# Side-chain choices for a minibinder against a fungal tautomerase-like protein

A phenylalanine in a surface loop is the landmark of this site, offering a binder both an aromatic ring and an accessible backbone. It belongs to the target, a tautomerase cis-CaaD-like domain-containing protein from leotiomyceta, of which the sequence here may be a single domain. All structures and outcomes below come from computation, and none from measurement.

Target sequence: MPLWIIYHPSNILEDDETRAKFAKDITGIYTGIGLPAFYVVVNFIKLDVRDTYVGAKTCVDTPFVRISIEHIAVTLEDSDDVYRKTSAHINDVIKKNVQPLGAEWEFHVDETERRLWMVKGLVAPPFGSEAEKQWAKQNAATPWE

Starting minibinder, 89 residues: DLLYEVYEELYEKYKDRLSDEESLLAFYLYTFASNYLKDQGIKSISEEEIKKLMAEMAEAWREWFDNIDYDLLGDFFVELVLEYFRRKQ

Folding the sequences together gives this model.
């Protein structure tokens, strides 16, 4: 499951159209590698404009967006080049949606043990298996063997 | 690391023919292959099977990406996977 938790101040990222576009762009990262779209969960967590400090300073004059990303359904090769390229692609998606709002941003990605993950009470099928392809096609979790 | 090395060399060969979006999809094909081949324990794969995987990916991509040269990316994917197994021997 890709989980994106987007902490943003209340003066940006509030309108439905902006949120929908951002969520769609995020989802495209993962459907691009064959994952079901419904694996992607995006939470927009609104903060008061005074609630974020960077370097011990407020962000009231320049909005700041902090994004925590959890990867479960896919893992990366333990390689500096793979990590840098993946981070650059993720950054491009965030930049496209956040920079036009006049905001700065920072993100990080955690990788989590896949066997500790359940979807609708089900164990997720192996990556790229026929069951996972079926889940992608139907965009829903259903029993499998 | 071998699959990523093959990907890098192959990407340099293809990059001038790839749009920005197609370059991204080429990396996604590497990411798919990295997870699929390792998780499924694939020891060998035919060109026909690689093309079937590509066709399935392309069908899923049509909802999310526009104006993609699927023949070019298909050539890339076939070459990526076949070269990986050739070097692994």
């Amino acid at each position: 499951m890709p989980l994106w938790i987007i902490y943003h101040p209340s003066n940006i990222l509030e309108d439905d159209e902006t949120r929908a576009k951002f969520a769609k762009d995020i989802t495209g990262i993962y459907t691009g590698i064959g994952l079901p779209a419904f694996y992607v969960v995006v939470n927009f967590i609104k903060l008061d404009v005074r609630d974020t400090y960077v370097g011990a300073k407020t962000c009231v004059d320049t909005p700041f967006v902090r994004i925590s990303i959890e990867h479960i359904a896919v893992t990366l090769e333990d390689s500096d080049d793979v990590y840098r390229k993946t981070s650059a692609h993720i950054n491009d998606v965030i930049k496209k949606n956040v920079q036009p709002l006049g905001a700065e941003w920072e993100f990080h990605v955690d990788e989590t043990e896949r066997r500790l993950w359940m979807v609708k009470g089900l164990v997720a099928p192996p990556f790229g298996s026929e069951a996972e392809k079926q889940w992608a096609k139907q965009n829903a979790a259903t029993p499998w063997e | 690391d071998l699959l990523y090395e093959v990907y890098e060399e192959l990407y340099e060969k293809y990059k001038d023919r790839l749009s920005d979006e197609e370059s991204l999809l080429a990396f996604y094909l590497y990411t798919f292959a990295s997870n699929y081949l390792k998780d499924q324990g694939i020891k060998s794969i035919s060109e026909e099977e690689i093309k079937k995987l590509m066709a399935e990916m392309a069908e899923a991509w049509r909802e999310w990406f526009d104006n993609i040269d699927y023949d070019l990316l298909g050539d890339f994917f076939v070459e990526l996977v076949l070269e990986y197994f050739r070097r692994k021997q």

The binder meets the target with three helices. Helix 1 lies against target Asp81, Val82 and Lys85. Helix 2 runs from target His89, past Ile33, to the landmark Phe127. Helix 3 covers the target helix around Gly32 and also reaches Lys133. Each round compares a mutation in the binder with the parent sequence, meaning the best design so far.

Round 1. L24F is likely a major setback. In the parent sequence, binder Leu24 on helix 2 rests against target His89, but with phenylalanine there the complex cannot be modelled reliably. Both side chains are hydrophobic, so the larger, rigid ring may simply not fit. Leu24 stays.

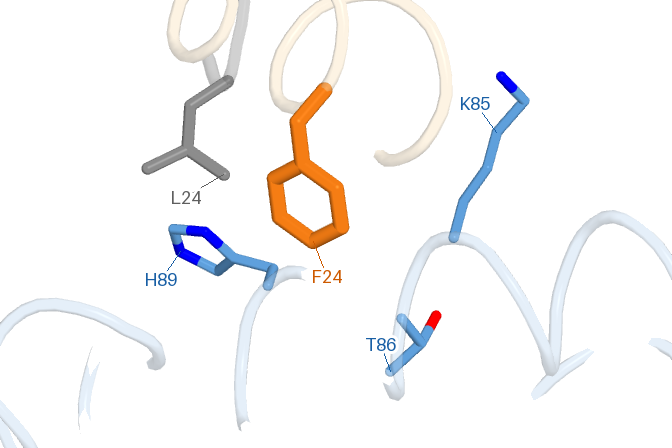
L24F beside target Lys85, Thr86 and His89, with the old side chain in gray, the new one in orange and target residues in blue. The close-ups each come from a single predicted structure, whose polar contacts are dashed; the text follows the consensus of the predictions, so the two can differ.

Round 2. Y4M is scored, and the predicted verdict is a large loss. Binder Tyr4 on helix 1 lies across target Asp81 and Val82, whereas the methionine variant has no dependable placement on the target. A flexible chain is probably a poor substitute for the broad face of a ring, and Tyr4 is kept.

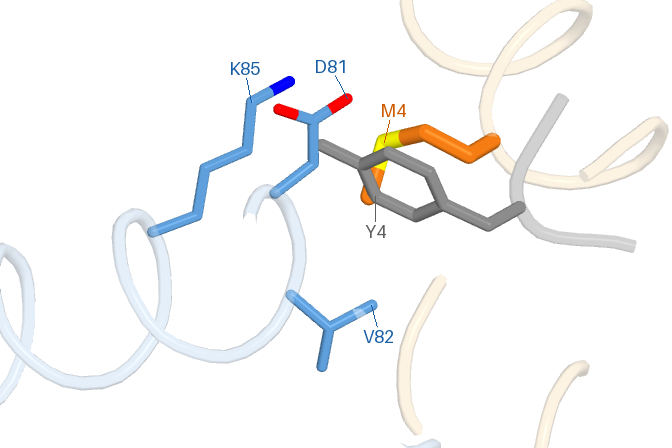
Y4M near target Asp81, Val82 and Lys85.

Round 3. Here is how the A60I variant fares: it is predicted to bind the target far better. Binder Ala60 on helix 3 makes no consistent contact, while isoleucine reaches target Thr31, Gly34 and Ala136. These small residues leave room above them, which the branched hydrophobic side chain appears to fill. A60I joins the parent sequence.

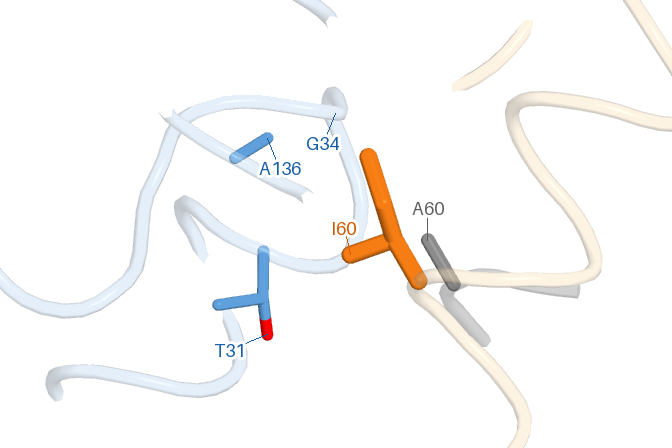
A60I with target Thr31, Gly34 and Ala136.

Round 4. Y4Q is likely a severe setback. With glutamine replacing the helix 1 ring that covers target Asp81 and Val82, no trustworthy complex emerges. Glutamine can form hydrogen bonds, as tyrosine can, but that ability seems not to make up for the missing aromatic surface. The parent sequence is unchanged.

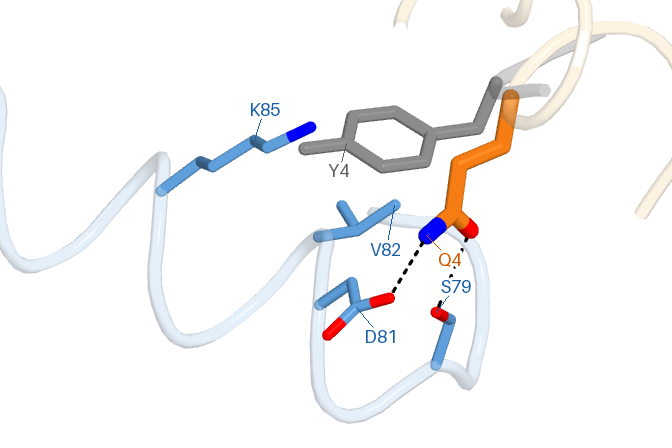
Y4Q alongside target Ser79, Asp81, Val82 and Lys85.

Round 5. Scoring L53W gives a computed verdict of heavy loss. Binder Leu53 on helix 3 only grazes target Lys133, and the tryptophan variant cannot be placed with confidence. So slight a contact does not explain the result, though the bulky indole might crowd the interface or the binder's own helices. Leu53 remains.

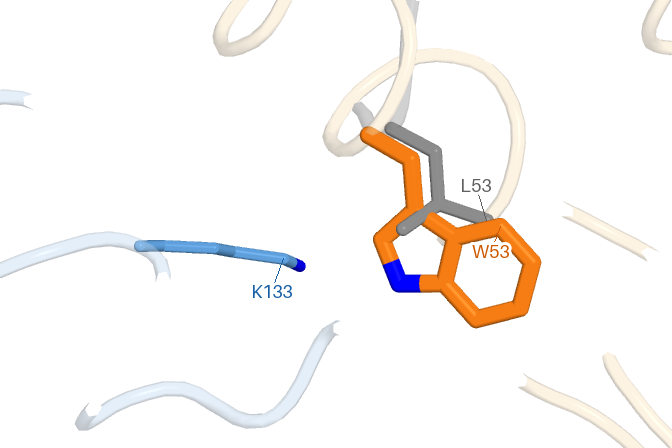
L53W next to target Lys133.

Round 6. As for the Y4N variant, it is expected to bind the target far worse. Asparagine is short and polar, an unlikely cover for target Asp81 and Val82, and the bound arrangement is again uncertain. Together with methionine and glutamine, it suggests that binder position 4 depends on its ring. The tyrosine stays.

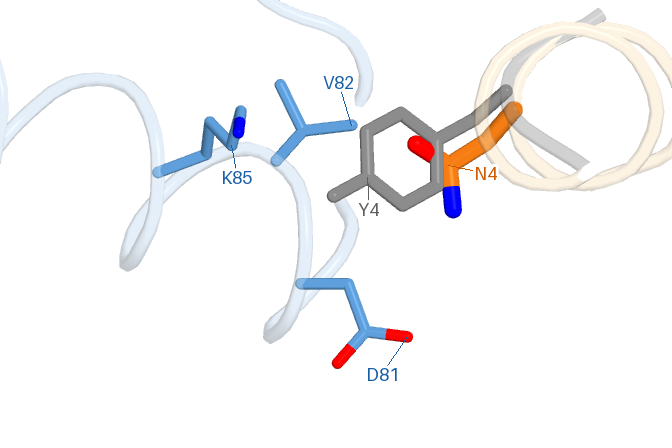
Y4N, overlaid on the pose of the parent sequence, with target Asp81, Val82 and Lys85.

Round 7. L25T is likely a wash. Binder Leu25 on helix 2 just brushes target Gly32, and the smaller, more polar threonine has no lasting contact with the target. There is apparently little to lose at this margin of the interface. The parent sequence keeps Leu25.

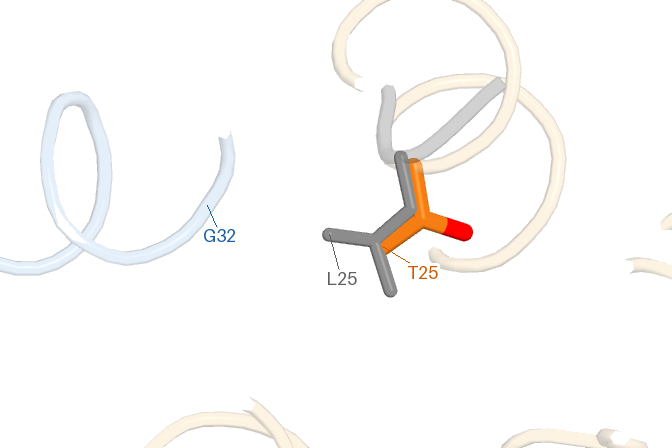
L25T near target Gly32.

Round 8. F27P is scored, with a large loss as the predicted verdict. Binder Phe27 on helix 2 nestles against target Lys85, Thr86 and His89, while the proline variant yields no reliable complex. Proline removes the aromatic ring and also lacks the backbone hydrogen a helix needs, so lost packing, a distorted helix or both could be responsible. Phe27 is retained.

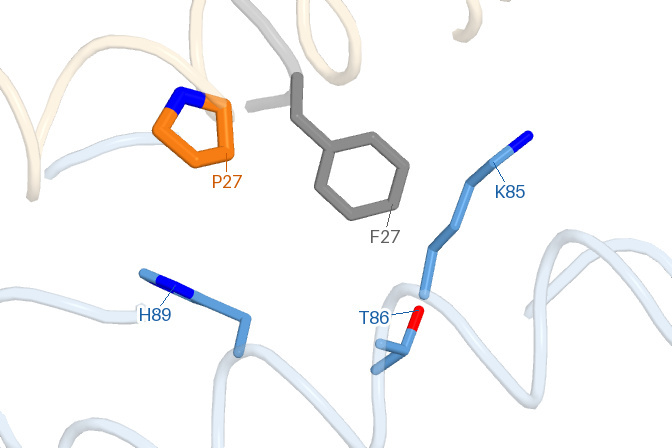
F27P facing target Lys85, Thr86 and His89.

Round 9. Here is where the D39S variant stands: it is predicted to bind the target better. Binder Asp39 on helix 2 hardly meets target Phe127, but serine sits against that residue and hydrogen-bonds to its backbone. A small, neutral hydroxyl is probably easier to tuck beside the loop than a charged carboxylate. Although binder Ile60 loses touch with target Ala136 in this model, D39S is carried forward.

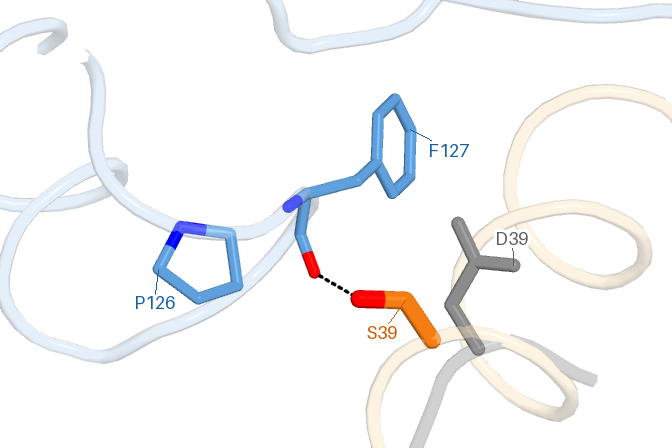
D39S beside target Pro126 and Phe127.

Round 10. Y7T is likely a large setback. Binder Tyr7 on helix 1 leans on target Lys85, whereas threonine makes no sustained contact. Binder Glu8 gains a salt bridge to that lysine and no longer sits close to the like charge of target Asp81, yet this does not rescue the variant. A ring lying along the lysine's hydrocarbon stem seems to matter more, and Tyr7 stays.

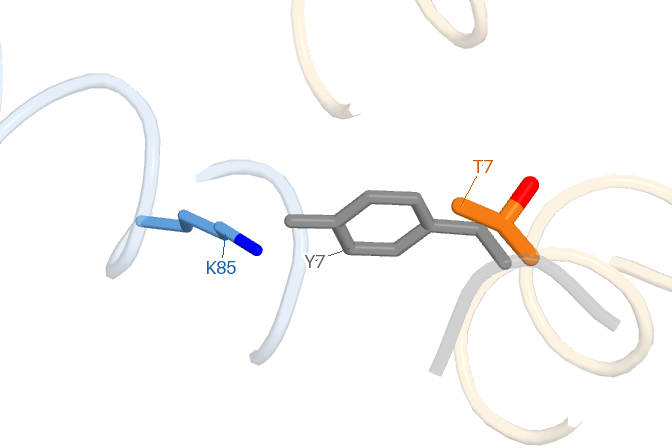
Y7T with target Lys85.

Round 11. Scoring Y28A returns a predicted gain. Binder Tyr28 on helix 2 contacts target Ile29, Gly32 and Ile33, and alanine keeps Gly32 and Ile33 while giving up Ile29. The contacts alone do not account for the improvement. Perhaps the ring is too bulky for this spot and a methyl group lets the helices settle together. Y28A enters the parent sequence.

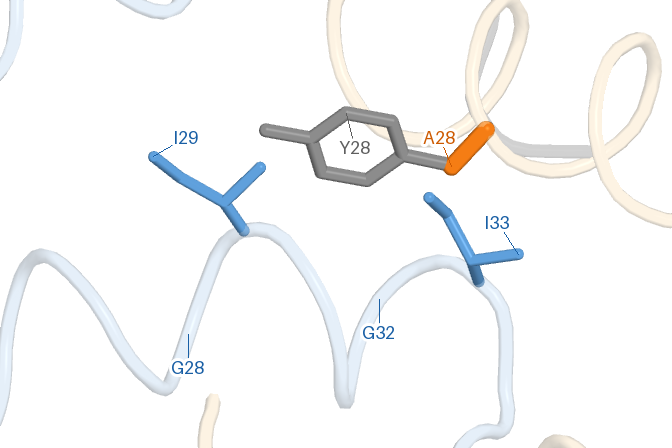
Y28A against target Gly28, Ile29, Gly32 and Ile33.

Round 12. As for the F65S variant, it is expected to bind the target much worse. Binder Phe65, in the loop after helix 3, covers target Gly28 and Gly32, and serine holds no regular contact. Glycines one turn apart expose a flat stretch of helix, which plausibly suits a ring far better than a small polar group. Phe65 is kept.

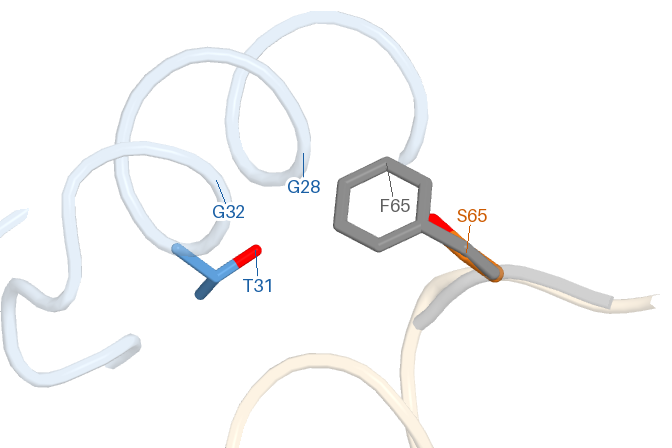
F65S near target Gly28, Thr31 and Gly32.

Round 13. Y30H likely makes little difference. Binder Tyr30 on helix 2 touches target Val82, and histidine does the same. The smaller ring seems sufficient for this contact but brings no clear advantage, so the parent sequence retains Tyr30.

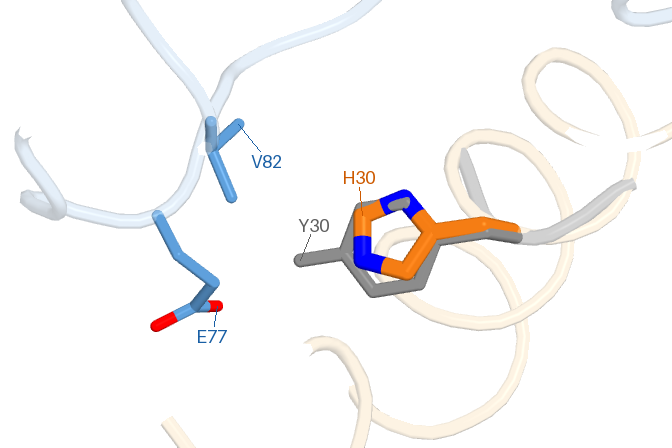
Y30H with target Glu77 and Val82.

Round 14. W61T is scored, and the computed verdict is a loss. Binder Trp61 on helix 3 lies on target Gly32 and hydrogen-bonds to its backbone, while threonine only skims target Thr31 and Gly32. Nearby contacts shift too: binder Leu25 and Trp64 pick up target Gly32 and Gly28, respectively, while binder Met57 and Phe65 lose target Gly34 and Gly32. Threonine is probably too short to supply the indole's cover or its hydrogen bond. Trp61 remains.

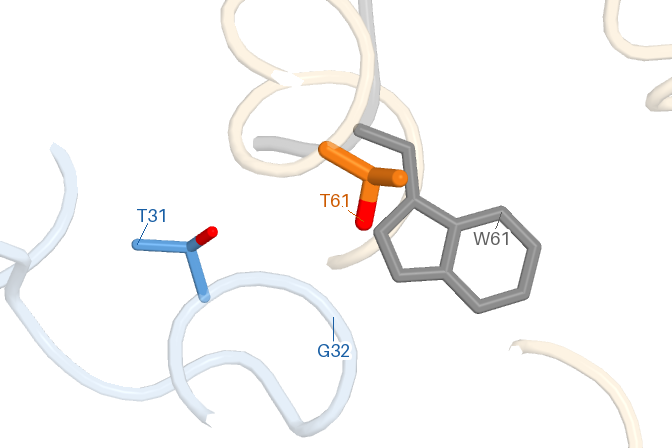
W61T beside target Thr31 and Gly32.

Round 15. Here is how the W64H variant comes out: it is predicted to bind the target worse. Binder Trp64 on helix 3 spans target Lys24, Thr27, Thr31 and Ala37, of which histidine reaches only Thr31. Histidine is aromatic too, so this wide patch appears to need tryptophan's larger, less polar surface. Trp64 stays.

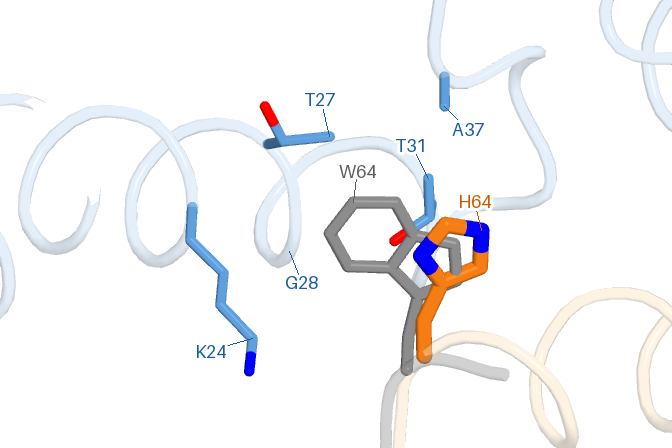
W64H among target Lys24, Thr27, Gly28, Thr31 and Ala37.

Round 16. Y7D is likely a serious setback. The mutation removes the helix 1 ring that rests on target Lys85, and no convincing bound structure results. Aspartate might seem a natural partner for lysine, but this result and that for threonine both suggest that packing matters more here than charge pairing. The parent sequence keeps Tyr7.

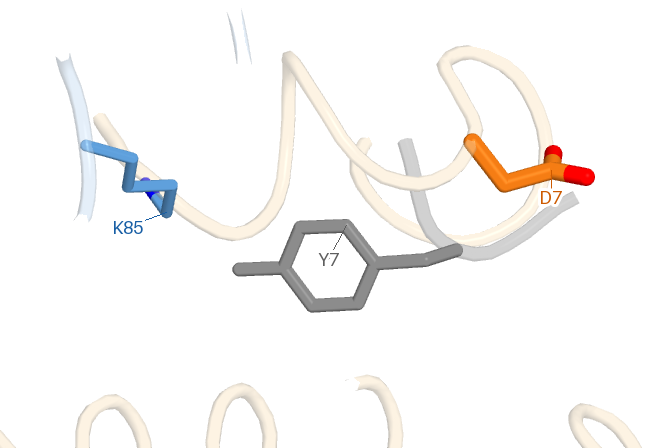
Y7D, overlaid on the pose of the parent sequence, with target Lys85.

Round 17. Scoring N35R gives a predicted verdict of steep loss. Binder Asn35 on helix 2 fits against target Val74 and Phe127 and hydrogen-bonds to both the backbone and side chain of target Thr75. Arginine keeps the packing but forfeits those bonds and brings a positive charge near target Arg114. Binder Tyr36 and Ser39 also lose their packing against target Phe127, as does binder Gln40 against target Gly128. Excess length and charge repulsion may both contribute, and Asn35 is retained.

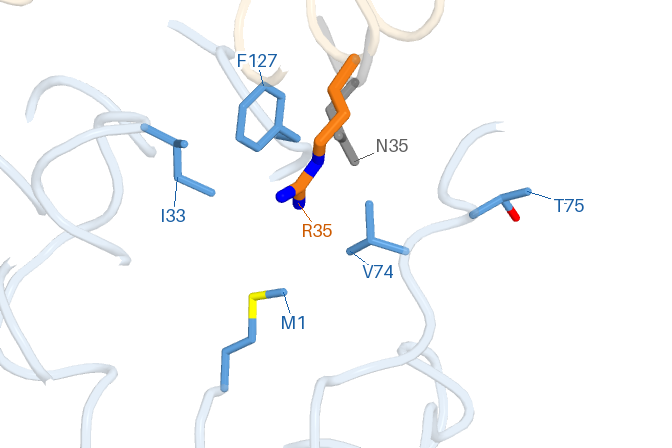
N35R with target Met1, Ile33, Val74, Thr75 and Phe127.

The best design of the series is A60I+D39S+Y28A. Its interface is modelled with confidence, and it is predicted to bind far better than the starting design.

Final sequence: DLLYEVYEELYEKYKDRLSDEESLLAFALYTFASNYLKSQGIKSISEEEIKKLMAEMAEIWREWFDNIDYDLLGDFFVELVLEYFRRKQ

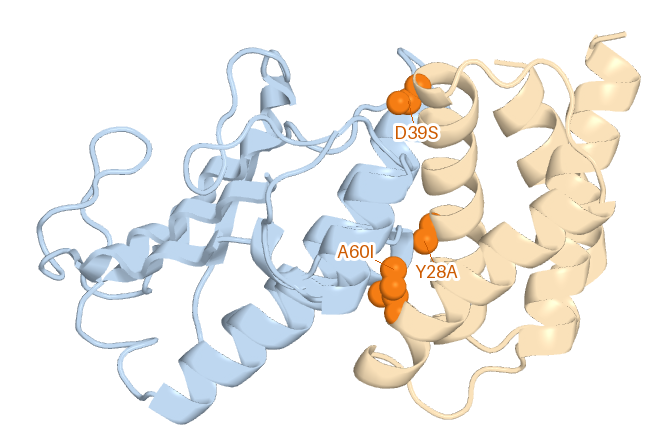
The whole final complex, with the target in pale blue, the binder in pale orange and the side chains of A60I+D39S+Y28A as orange spheres.

Around target Gly28, Gly32 and Gly34, the predictions favor broad hydrophobic cover from binder Trp61, Trp64 and Phe65, with a branched isoleucine at position 60. Size has to match the space, however, since neighbouring binder position 28 does better with alanine than with tyrosine. Along the target helix from Asp81 to His89, they favor aromatic rings at binder positions 4, 7 and 27 and leucine at 24. At the target loops bearing Thr75 and Phe127, they favor compact, neutral hydrogen-bonding side chains, namely binder Asn35 and Ser39.

Binder positions 25 and 30 look more forgiving, though each is tested with only one alternative. The predictions argue against trading the main interface rings for smaller or flexible side chains, adding bulk at binder position 24 or 53, putting proline at position 27, and placing a long, positively charged side chain at position 35.